# A nanobody interface with a DUF86 domain-containing protein

A helix-borne methionine, flexible and hydrophobic, lay within the site studied on a DUF86 domain-containing protein from Anaerolineae. The binder was a 118-residue nanobody. All structures and binding outcomes described here were computer predictions, not measurements.

Target sequence: MRSEAQYLIDMVEAADAVARFLDGIERDAFLQDELRQSAVIQKIGVIGEAAGKISPELRGRYPDVSWSKIVGMRNLLVHGYFSIKETIVWTTATQSVPQLRTRISKILVQEFGIKL

Starting nanobody: QVQLVETGGGLVQAGGSLRLSCATSGFTFDLDIHGWYRQAPGKERELVASILPFGAIAYADSVKGRFTISRDNAKNTISLEMNSLKPDDTAVYYCNIERITRGGKDNWGQGTQVTVSS

Predicted starting complex, target first:
């Protein structure tokens, strides 16, 4: 059974992978790069799945994190990932994911004393 | 088919406040991008504020600290609270929904005029 700390770590590590996949990559290049798009989408899915494993109690202590939207993104990817526009994937990966990474790393310190 | 109707525009003195509201009808996803744009005479339409995936929020630099975007899912409204208004904020303000999935059409409202007098 995976711990709550590990699910939060999974989110941070997936976010860091997204950052590495996009290091030095311009938007127009990303929009033409199906392989990189697929890799980023997979990591966004990991973030959503891990978020769904976090207990309601922990999520309730951090209502400033949009837990339901994060889980909803993974659910959308599972049911129709070919339908998500690559421009939205870019926006999520470059704006939403870094902001989430920052917040989740603070939760790890606050709840579990884990610094990544 | 989504329809967007903006309200709350008007004439206000510099330093004043306005609250714009955008009523949405029809089906939308929580994960769609919801935003406010503006267009001053002779200028291109520009982003003012948007709610991005995972609840991230983006603001134009010119409005940071003065404007606040929010969405009320229960009322299907998108709001823009505008404080410390400046004459440079004078524009037609448009509500917009960018669909997250392919095949969905981006939707624009008809716009509401905001005029800030000095």
């Amino acid at each position: 059974m995976r711990s709550e700390a590990q699910y939060l770590i999974d989110m941070v590590e997936a976010a860091d992978a997204v950052a590495r996949f996009l290091d030095g990559i311009e938007r127009d290049a990303f929009l033409q790069d199906e392989l990189r798009q697929s890799a980023v989408i997979q990591k966004i899915g990991v973030i959503g799945e891990a978020a769904g494993k976090i207990s309601p109690e922990l999520r309730g202590r951090y209502p400033d994190v949009s837990w339901s939207k994060i889980v909803g993104m993974r659910n959308l990817l599972v049911h129709g990932y070919f339908s998500i526009k690559e421009t939205i994937v870019w926006t999520t990966a470059t704006q939403s994911v870094p902001q989430l990474r920052t917040r989740i790393s603070k939760i790890l310190v606050q709840e579990f004393g884990i610094k990544l | 088919q989504v329809q967007l109707v903006e309200t709350g525009g008007g004439l206000v003195q510099a330093g004043g406040s306005l609250r714009l509201s955008c009523a949405t009808s029809g089906f939308t996803f929580d994960l769609d991008i919801h935003g406010w744009y503006r267009q001053a005479p002779g200028k291109e339409r520009e982003l003012v504020a948007s709610i991005l995936p995972f609840g991230a929020i983006a603001y134009a630099d010119s409005v940071k600290g003065r404007f606040t975007i929010s969405r009320d899912n229960a009322k299907n409204t998108i709001s823009l609270e505008m404080n410390s208004l400046k004459p440079d904020d004078t524009a037609v303000y448009y509500c917009n929904i960018e669909r997250i999935t392919r095949g969905g059409k981006d939707n624009w409202g008809q716009g509401t005029q905001v005029t800030v007098s000095s």

Numbering is sequential along each chain and follows no antibody scheme. Initially, all three binding loops met the target's methionine, M73. CDR1 also touched target K69, CDR2 lay against the helix carrying T92 and S96, and CDR3 followed the target from F82 to I88. Each round mutated the best design so far.

## The surface around target M73

Round 1 introduced L31Y in CDR1, where leucine had rested against target K69, G72 and M73. The mutation did little to move predicted binding and was not kept. Tyrosine added hydrogen bonds to the backbone of target K69 and M73 and reached L76, but binder I100 and T101 lost their contact with L76. Gains and losses may have cancelled.

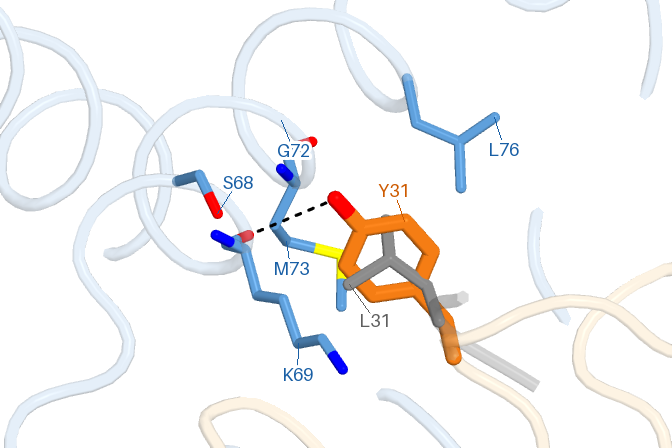
L31Y beside target K69, G72, M73 and L76, with the old side chain gray, the new one orange and target residues blue. These views use one predicted model apiece and draw its polar contacts as dashes; the text goes by what most predictions agree on, which may be fewer bonds.

Round 2 combined L52P/P53R/D106R. In CDR2, L52 had touched target T91 and Q95, while P53 met M73 and T92 and bonded through its backbone to S96. In CDR3, D106 had formed a salt bridge with target K85. The combination sharply reduced predicted affinity and was discarded. No reliable pose emerged, so a distorted CDR2 and repulsion from target K85 were only possible explanations.

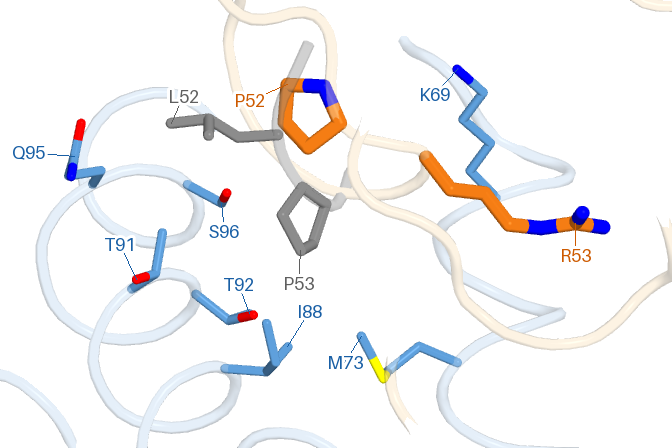
L52P/P53R laid onto the earlier pose, near target M73, T91, T92, Q95 and S96.

Round 3 tested L31Y/I100V/R102K, revisiting the leucine beside target M73. In CDR3, I100 had contacted target M73, L76 and I88, and R102 had bonded to the F82 backbone and paired with E86. On this prediction, binding would be about the same, and the starting design stood. Valine touched target I84 and I88 but lost M73 and L76, while tyrosine again reached L76. Lysine lost the F82 bond but kept the salt bridge. Backbone pairing with target S83 and K85 survived, perhaps explaining the tolerance.

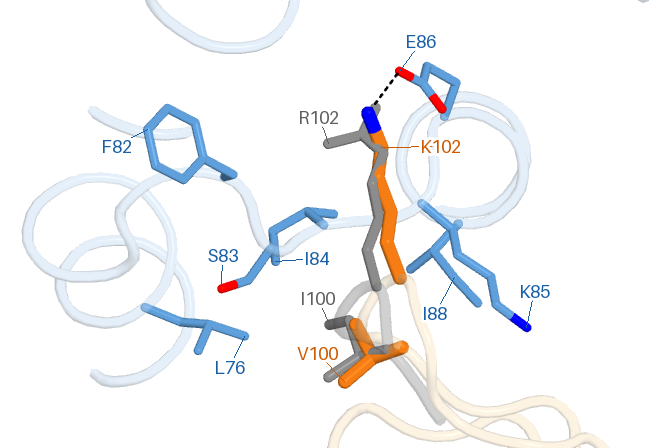
I100V/R102K beside target S83, I84, K85, E86 and I88.

Round 4 made L52I/I100E, changing the leucine against target T91 and Q95 and the isoleucine against M73, L76 and I88. The binder's modelled hold was far weaker, and the pair was dropped. The complex could not be placed with confidence. Burying a carboxylate among hydrophobic residues was a plausible cause, although neither mutation was tested alone.

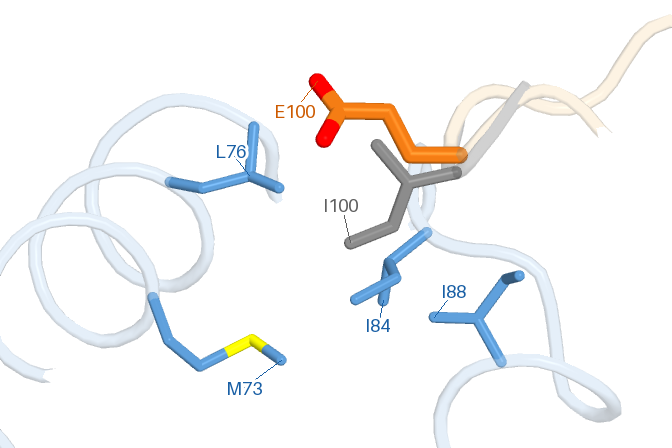
I100E among target M73, L76, I84 and I88.

## The edges of the site

Round 5 introduced T28V/R99P/T101Y. T28 in CDR1 had no stable target contact, while in CDR3 the R99 backbone bonded to target K85 and T101 touched L76. Once mutated, the binder was expected to grip about as tightly as before, and nothing was retained. Valine remained uninvolved, proline preserved the backbone bond, and tyrosine added contact with target F82, to no evident net benefit.

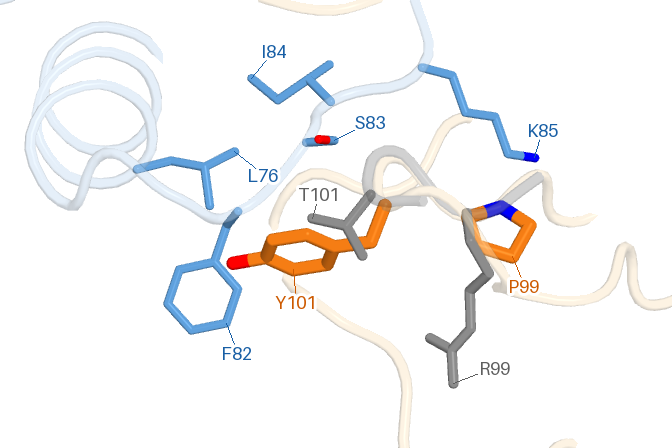
R99P/T101Y near target L76, F82 and K85.

Round 6 tested A56G in CDR2, removing a methyl group from a residue resting on target S96. This left predicted binding essentially unmoved, and alanine stayed. Glycine only grazed target Q99, and binder L52 and P53 lost packing against target T91, M73 and T92. The contacts did not explain why these losses cost so little.

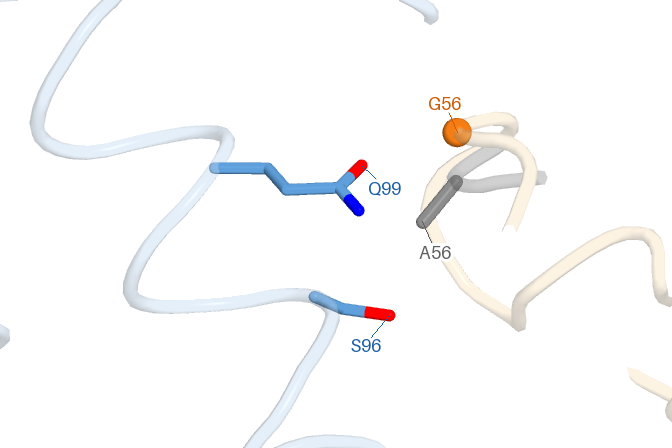
A56G beside target S96 and Q99.

Round 7 made D30V in CDR1, where aspartate had only brushed target K69. The mutation was affinity-neutral in the model and was not adopted. Valine packed against that lysine, possibly trading a weak charge attraction for a similarly modest nonpolar contact.

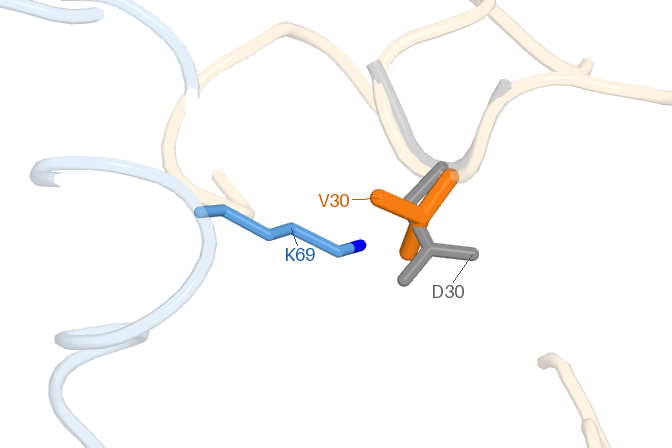
D30V beside target K69.

Round 8 introduced G55D at a CDR2 glycine that scarcely reached target S66 and K69. On this prediction, binding would be stronger, and the variant became the best design so far. Aspartate packed against both residues, forming a hydrogen bond to S66 and a salt bridge with K69. Binder F54 also gained contact with K69, and the binder's I57 backbone bonded to target Q99. The gain probably came from placing a short acidic side chain beside a hydroxyl and a positive charge.

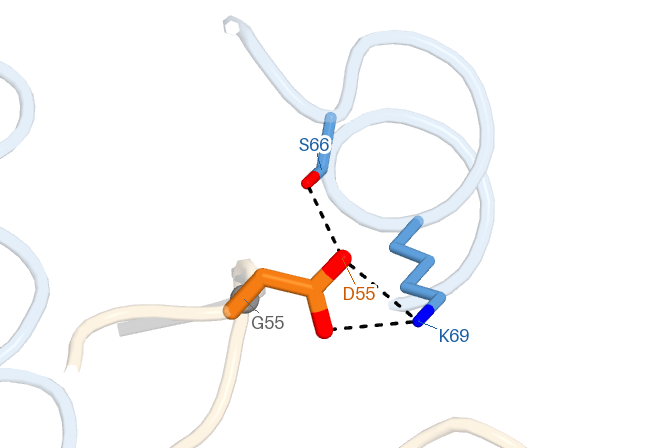
G55D beside target S66 and K69.

## The target's helices and the loop between them

Round 9 combined P53L/D55H/I100Q. Proline had touched target M73 and T92, aspartate had engaged S66 and K69, and isoleucine had lain among M73, L76, I84 and I88. The variant's predicted hold was much weaker, and it was rejected. No dependable structure was obtained. Losing the salt bridge and putting a polar amide in a hydrophobic patch could both have contributed.

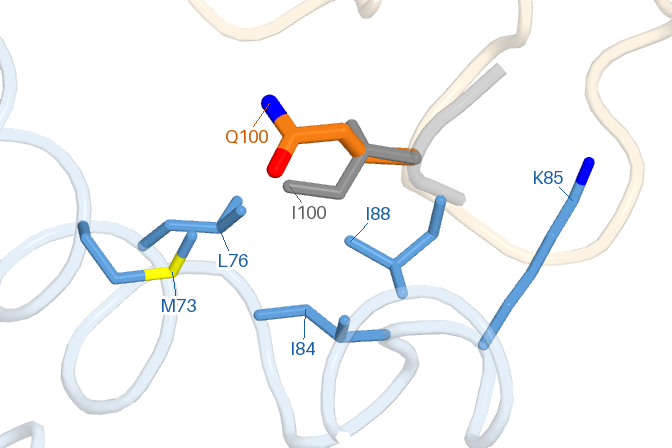
I100Q among target M73, L76, I84 and I88.

Round 10 tested L31Y/P53V/T101D, with a mutation in each loop. Leucine had contacted target K69 and M73, proline had met M73 and T92, and threonine now only skimmed S83, I84 and K85. With these mutations, the binder was predicted to grip more tightly, and all were carried forward. Tyrosine bonded to the backbone of target K69 and M73 and reached L76, valine kept the T92 contact and S96 bond, and aspartate touched F82. Some packing was lost, including that of binder F54 on target T92. Because L31Y alone had been neutral earlier, the gain may have depended on its companions or on the presence of binder D55.

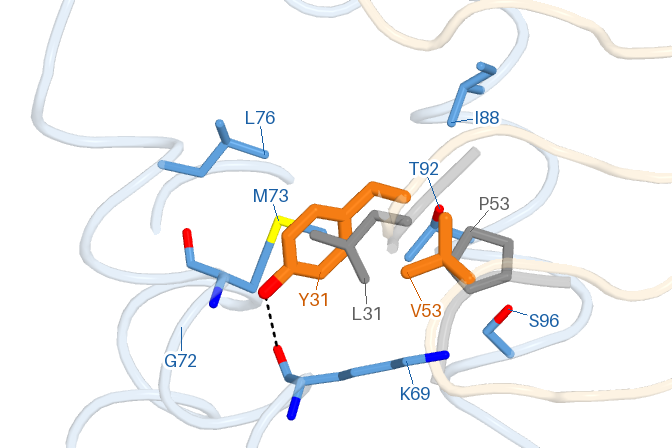
L31Y/P53V near target K69, M73, L76, T92 and S96.

Round 11 made E98F in CDR3, where glutamate hydrogen-bonded to target T87 and lay against I88. The mutation severely impaired predicted binding and was discarded. The resulting pose was uncertain, but a bulky ring could not have replaced the hydrogen bond or complemented the nearby charge of target K85.

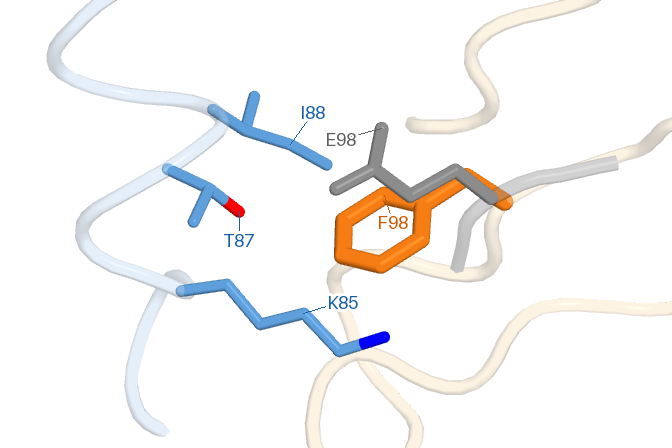
E98F laid onto the earlier pose, beside target K85, T87 and I88.

Round 12 introduced V53P/I57L/D101Y. Valine had touched target T92, the CDR2 isoleucine had bonded through its backbone to target Q99, and aspartate had met F82. The set was neutral for computed affinity and was not kept. The backbone bonds to target S96 and Q99 persisted, and tyrosine lay against S83 and I84. This suggested that neither V53 nor D101 of the binder was uniquely required.

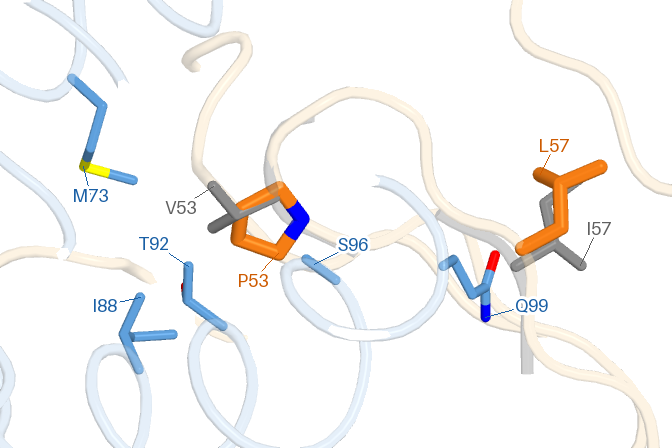
V53P/I57L near target T92, S96 and Q99.

Round 13 paired I33V/R99S. The CDR1 isoleucine had contacted target I88, and the CDR3 arginine had bonded to K85 through its backbone. The prediction was for stronger binding, making this the best design so far. Both interactions remained, and binder E98 gained packing against target K85. Removing a positive charge near that lysine might have helped, but R99P had also removed it in round 5 without a net gain. The contacts did not settle the cause.

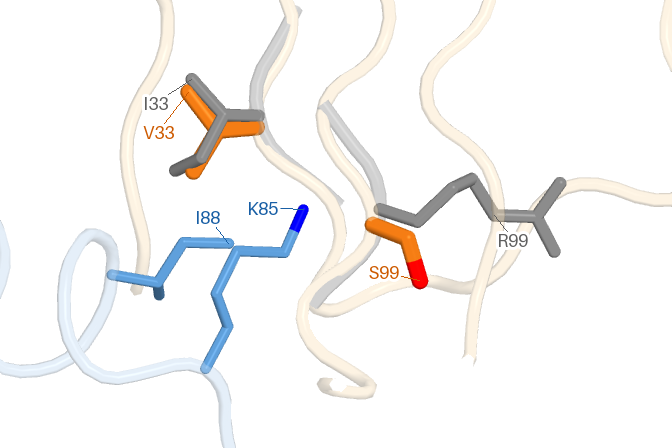
I33V/R99S beside target K85 and I88.

Round 14 tested E98R, reversing the charge of the binder residue that touched target K85 and I88 and bonded to T87. The binder's computed hold was far weaker, so glutamate stayed. The nanobody adopted a different pose, with arginine against target L76 and bonded to its backbone. Together with E98F, this suggested that the original arrangement relied on an acidic hydrogen-bond acceptor near target K85 and T87.

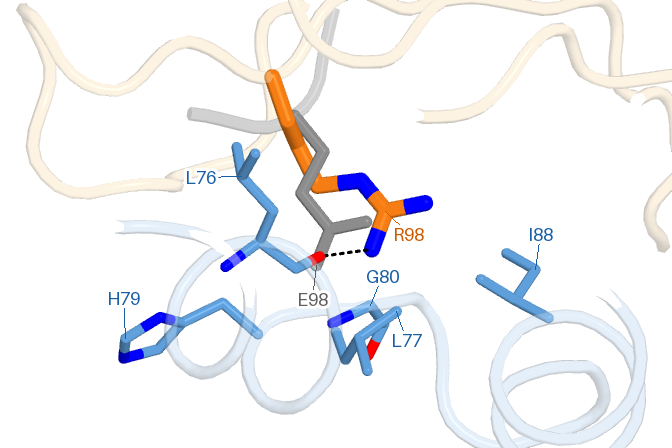
E98R with the old binder laid onto the new pose, near target L76, L77, H79, G80 and I88.

## Side chains along the backbone contacts

Round 15 combined Y31N/D101K/R102F. Tyrosine had engaged target K69, M73 and L76, aspartate now only grazed S83 and K85, and arginine had bonded to the loop backbone and paired with E86. The mutated binder was expected to grip about as tightly as the best design so far, which remained in place. Asparagine kept the bond to target K69, lysine touched F82, and phenylalanine preserved backbone pairing with S83 but lost the salt bridge. New packing of binder V53 and I100 on target M73 may have compensated.

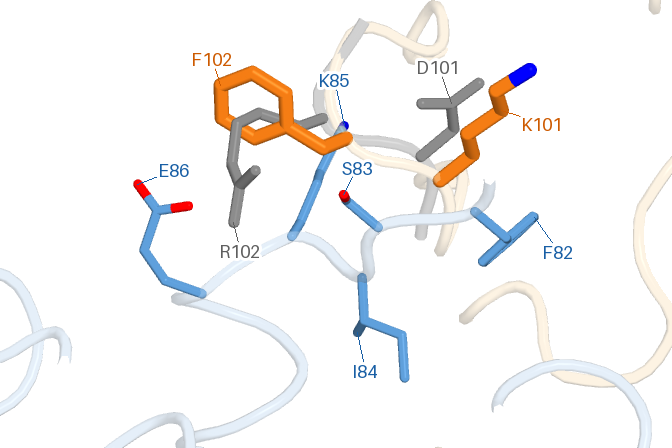
D101K/R102F along target F82, S83, I84, K85 and E86.

Round 16 introduced A58T/R102K, changing a CDR2 alanine in slight contact with target Q95 and the arginine paired with E86. Predicted binding hardly moved, and neither mutation was retained. Threonine stayed peripheral, while lysine kept the bond to target S83 and the salt bridge but lost the bonds to F82 and I84. At binder position 102, the backbone again seemed to matter more than the side chain.

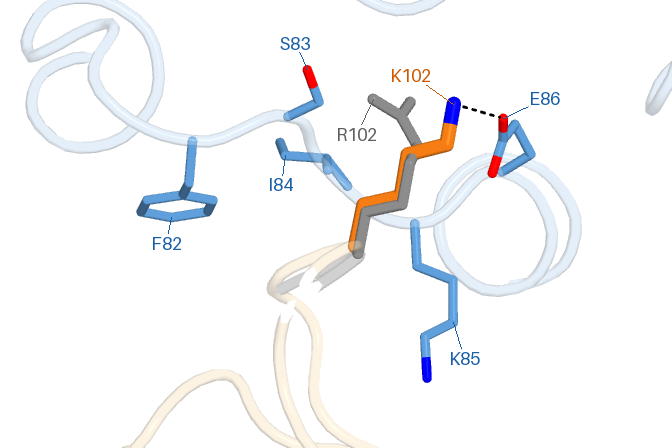
R102K beside target F82, S83, I84 and E86.

Round 17 made V53I in CDR2, where valine touched target T92 and bonded through its backbone to S96. Modelled affinity was essentially unchanged, and valine stayed. Isoleucine preserved both interactions and also reached target M73 and I88, suggesting that further hydrophobic contact here offered little.

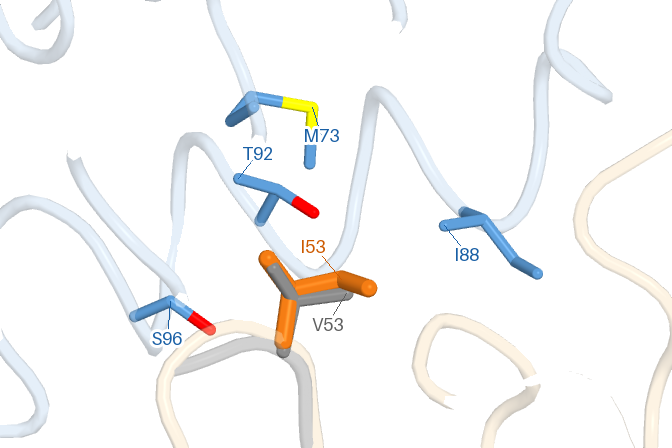
V53I among target M73, I88, T92 and S96.

## The interface as a whole

The best design came from round 13 and carried L31Y/I33V/P53V/G55D/R99S/T101D. Its interface was modelled with confidence, and its predicted binding was far better than that of the starting nanobody.

Final nanobody: QVQLVETGGGLVQAGGSLRLSCATSGFTFDYDVHGWYRQAPGKERELVASILVFDAIAYADSVKGRFTISRDNAKNTISLEMNSLKPDDTAVYYCNIESIDRGGKDNWGQGTQVTVSS

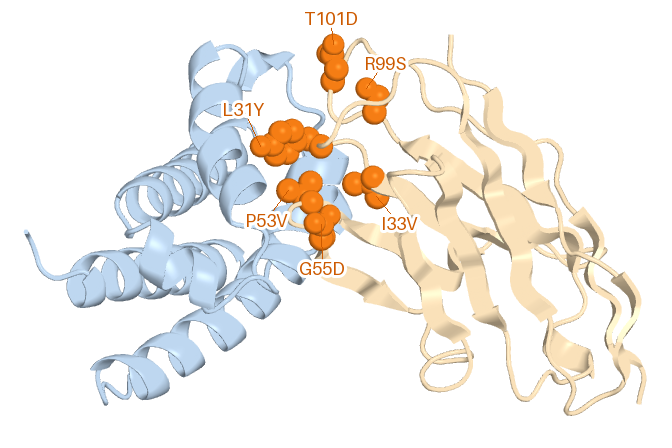
The final complex, with the target pale blue, the binder pale orange and side chains that differ from the start as orange spheres.

The predictions most clearly favored two acidic binder residues: aspartate at 55, facing target S66 and K69, and glutamate at 98, beside target K85 and T87. Hydrophobic packing accompanied them, with binder F54 against target I70, M73 and L100, and isoleucine or valine at binder position 100 against target I84 and I88. Binder D106 supplied a salt bridge to target K85, although it was never varied alone and F54 was never varied at all.

The favored designs also kept backbone bonds from CDR2 to target S96 and Q99, and from CDR3 to target S83 and K85. Binder position 53 accepted proline, valine or isoleucine, while 101 and 102 tolerated varied chemistry. The binder's Y31, V33 and S99 were favored only in combinations. The predictions argued against phenylalanine or arginine at binder position 98 and, less certainly because the mutations came in groups, against a polar residue at 100 or the L52P/P53R/D106R set.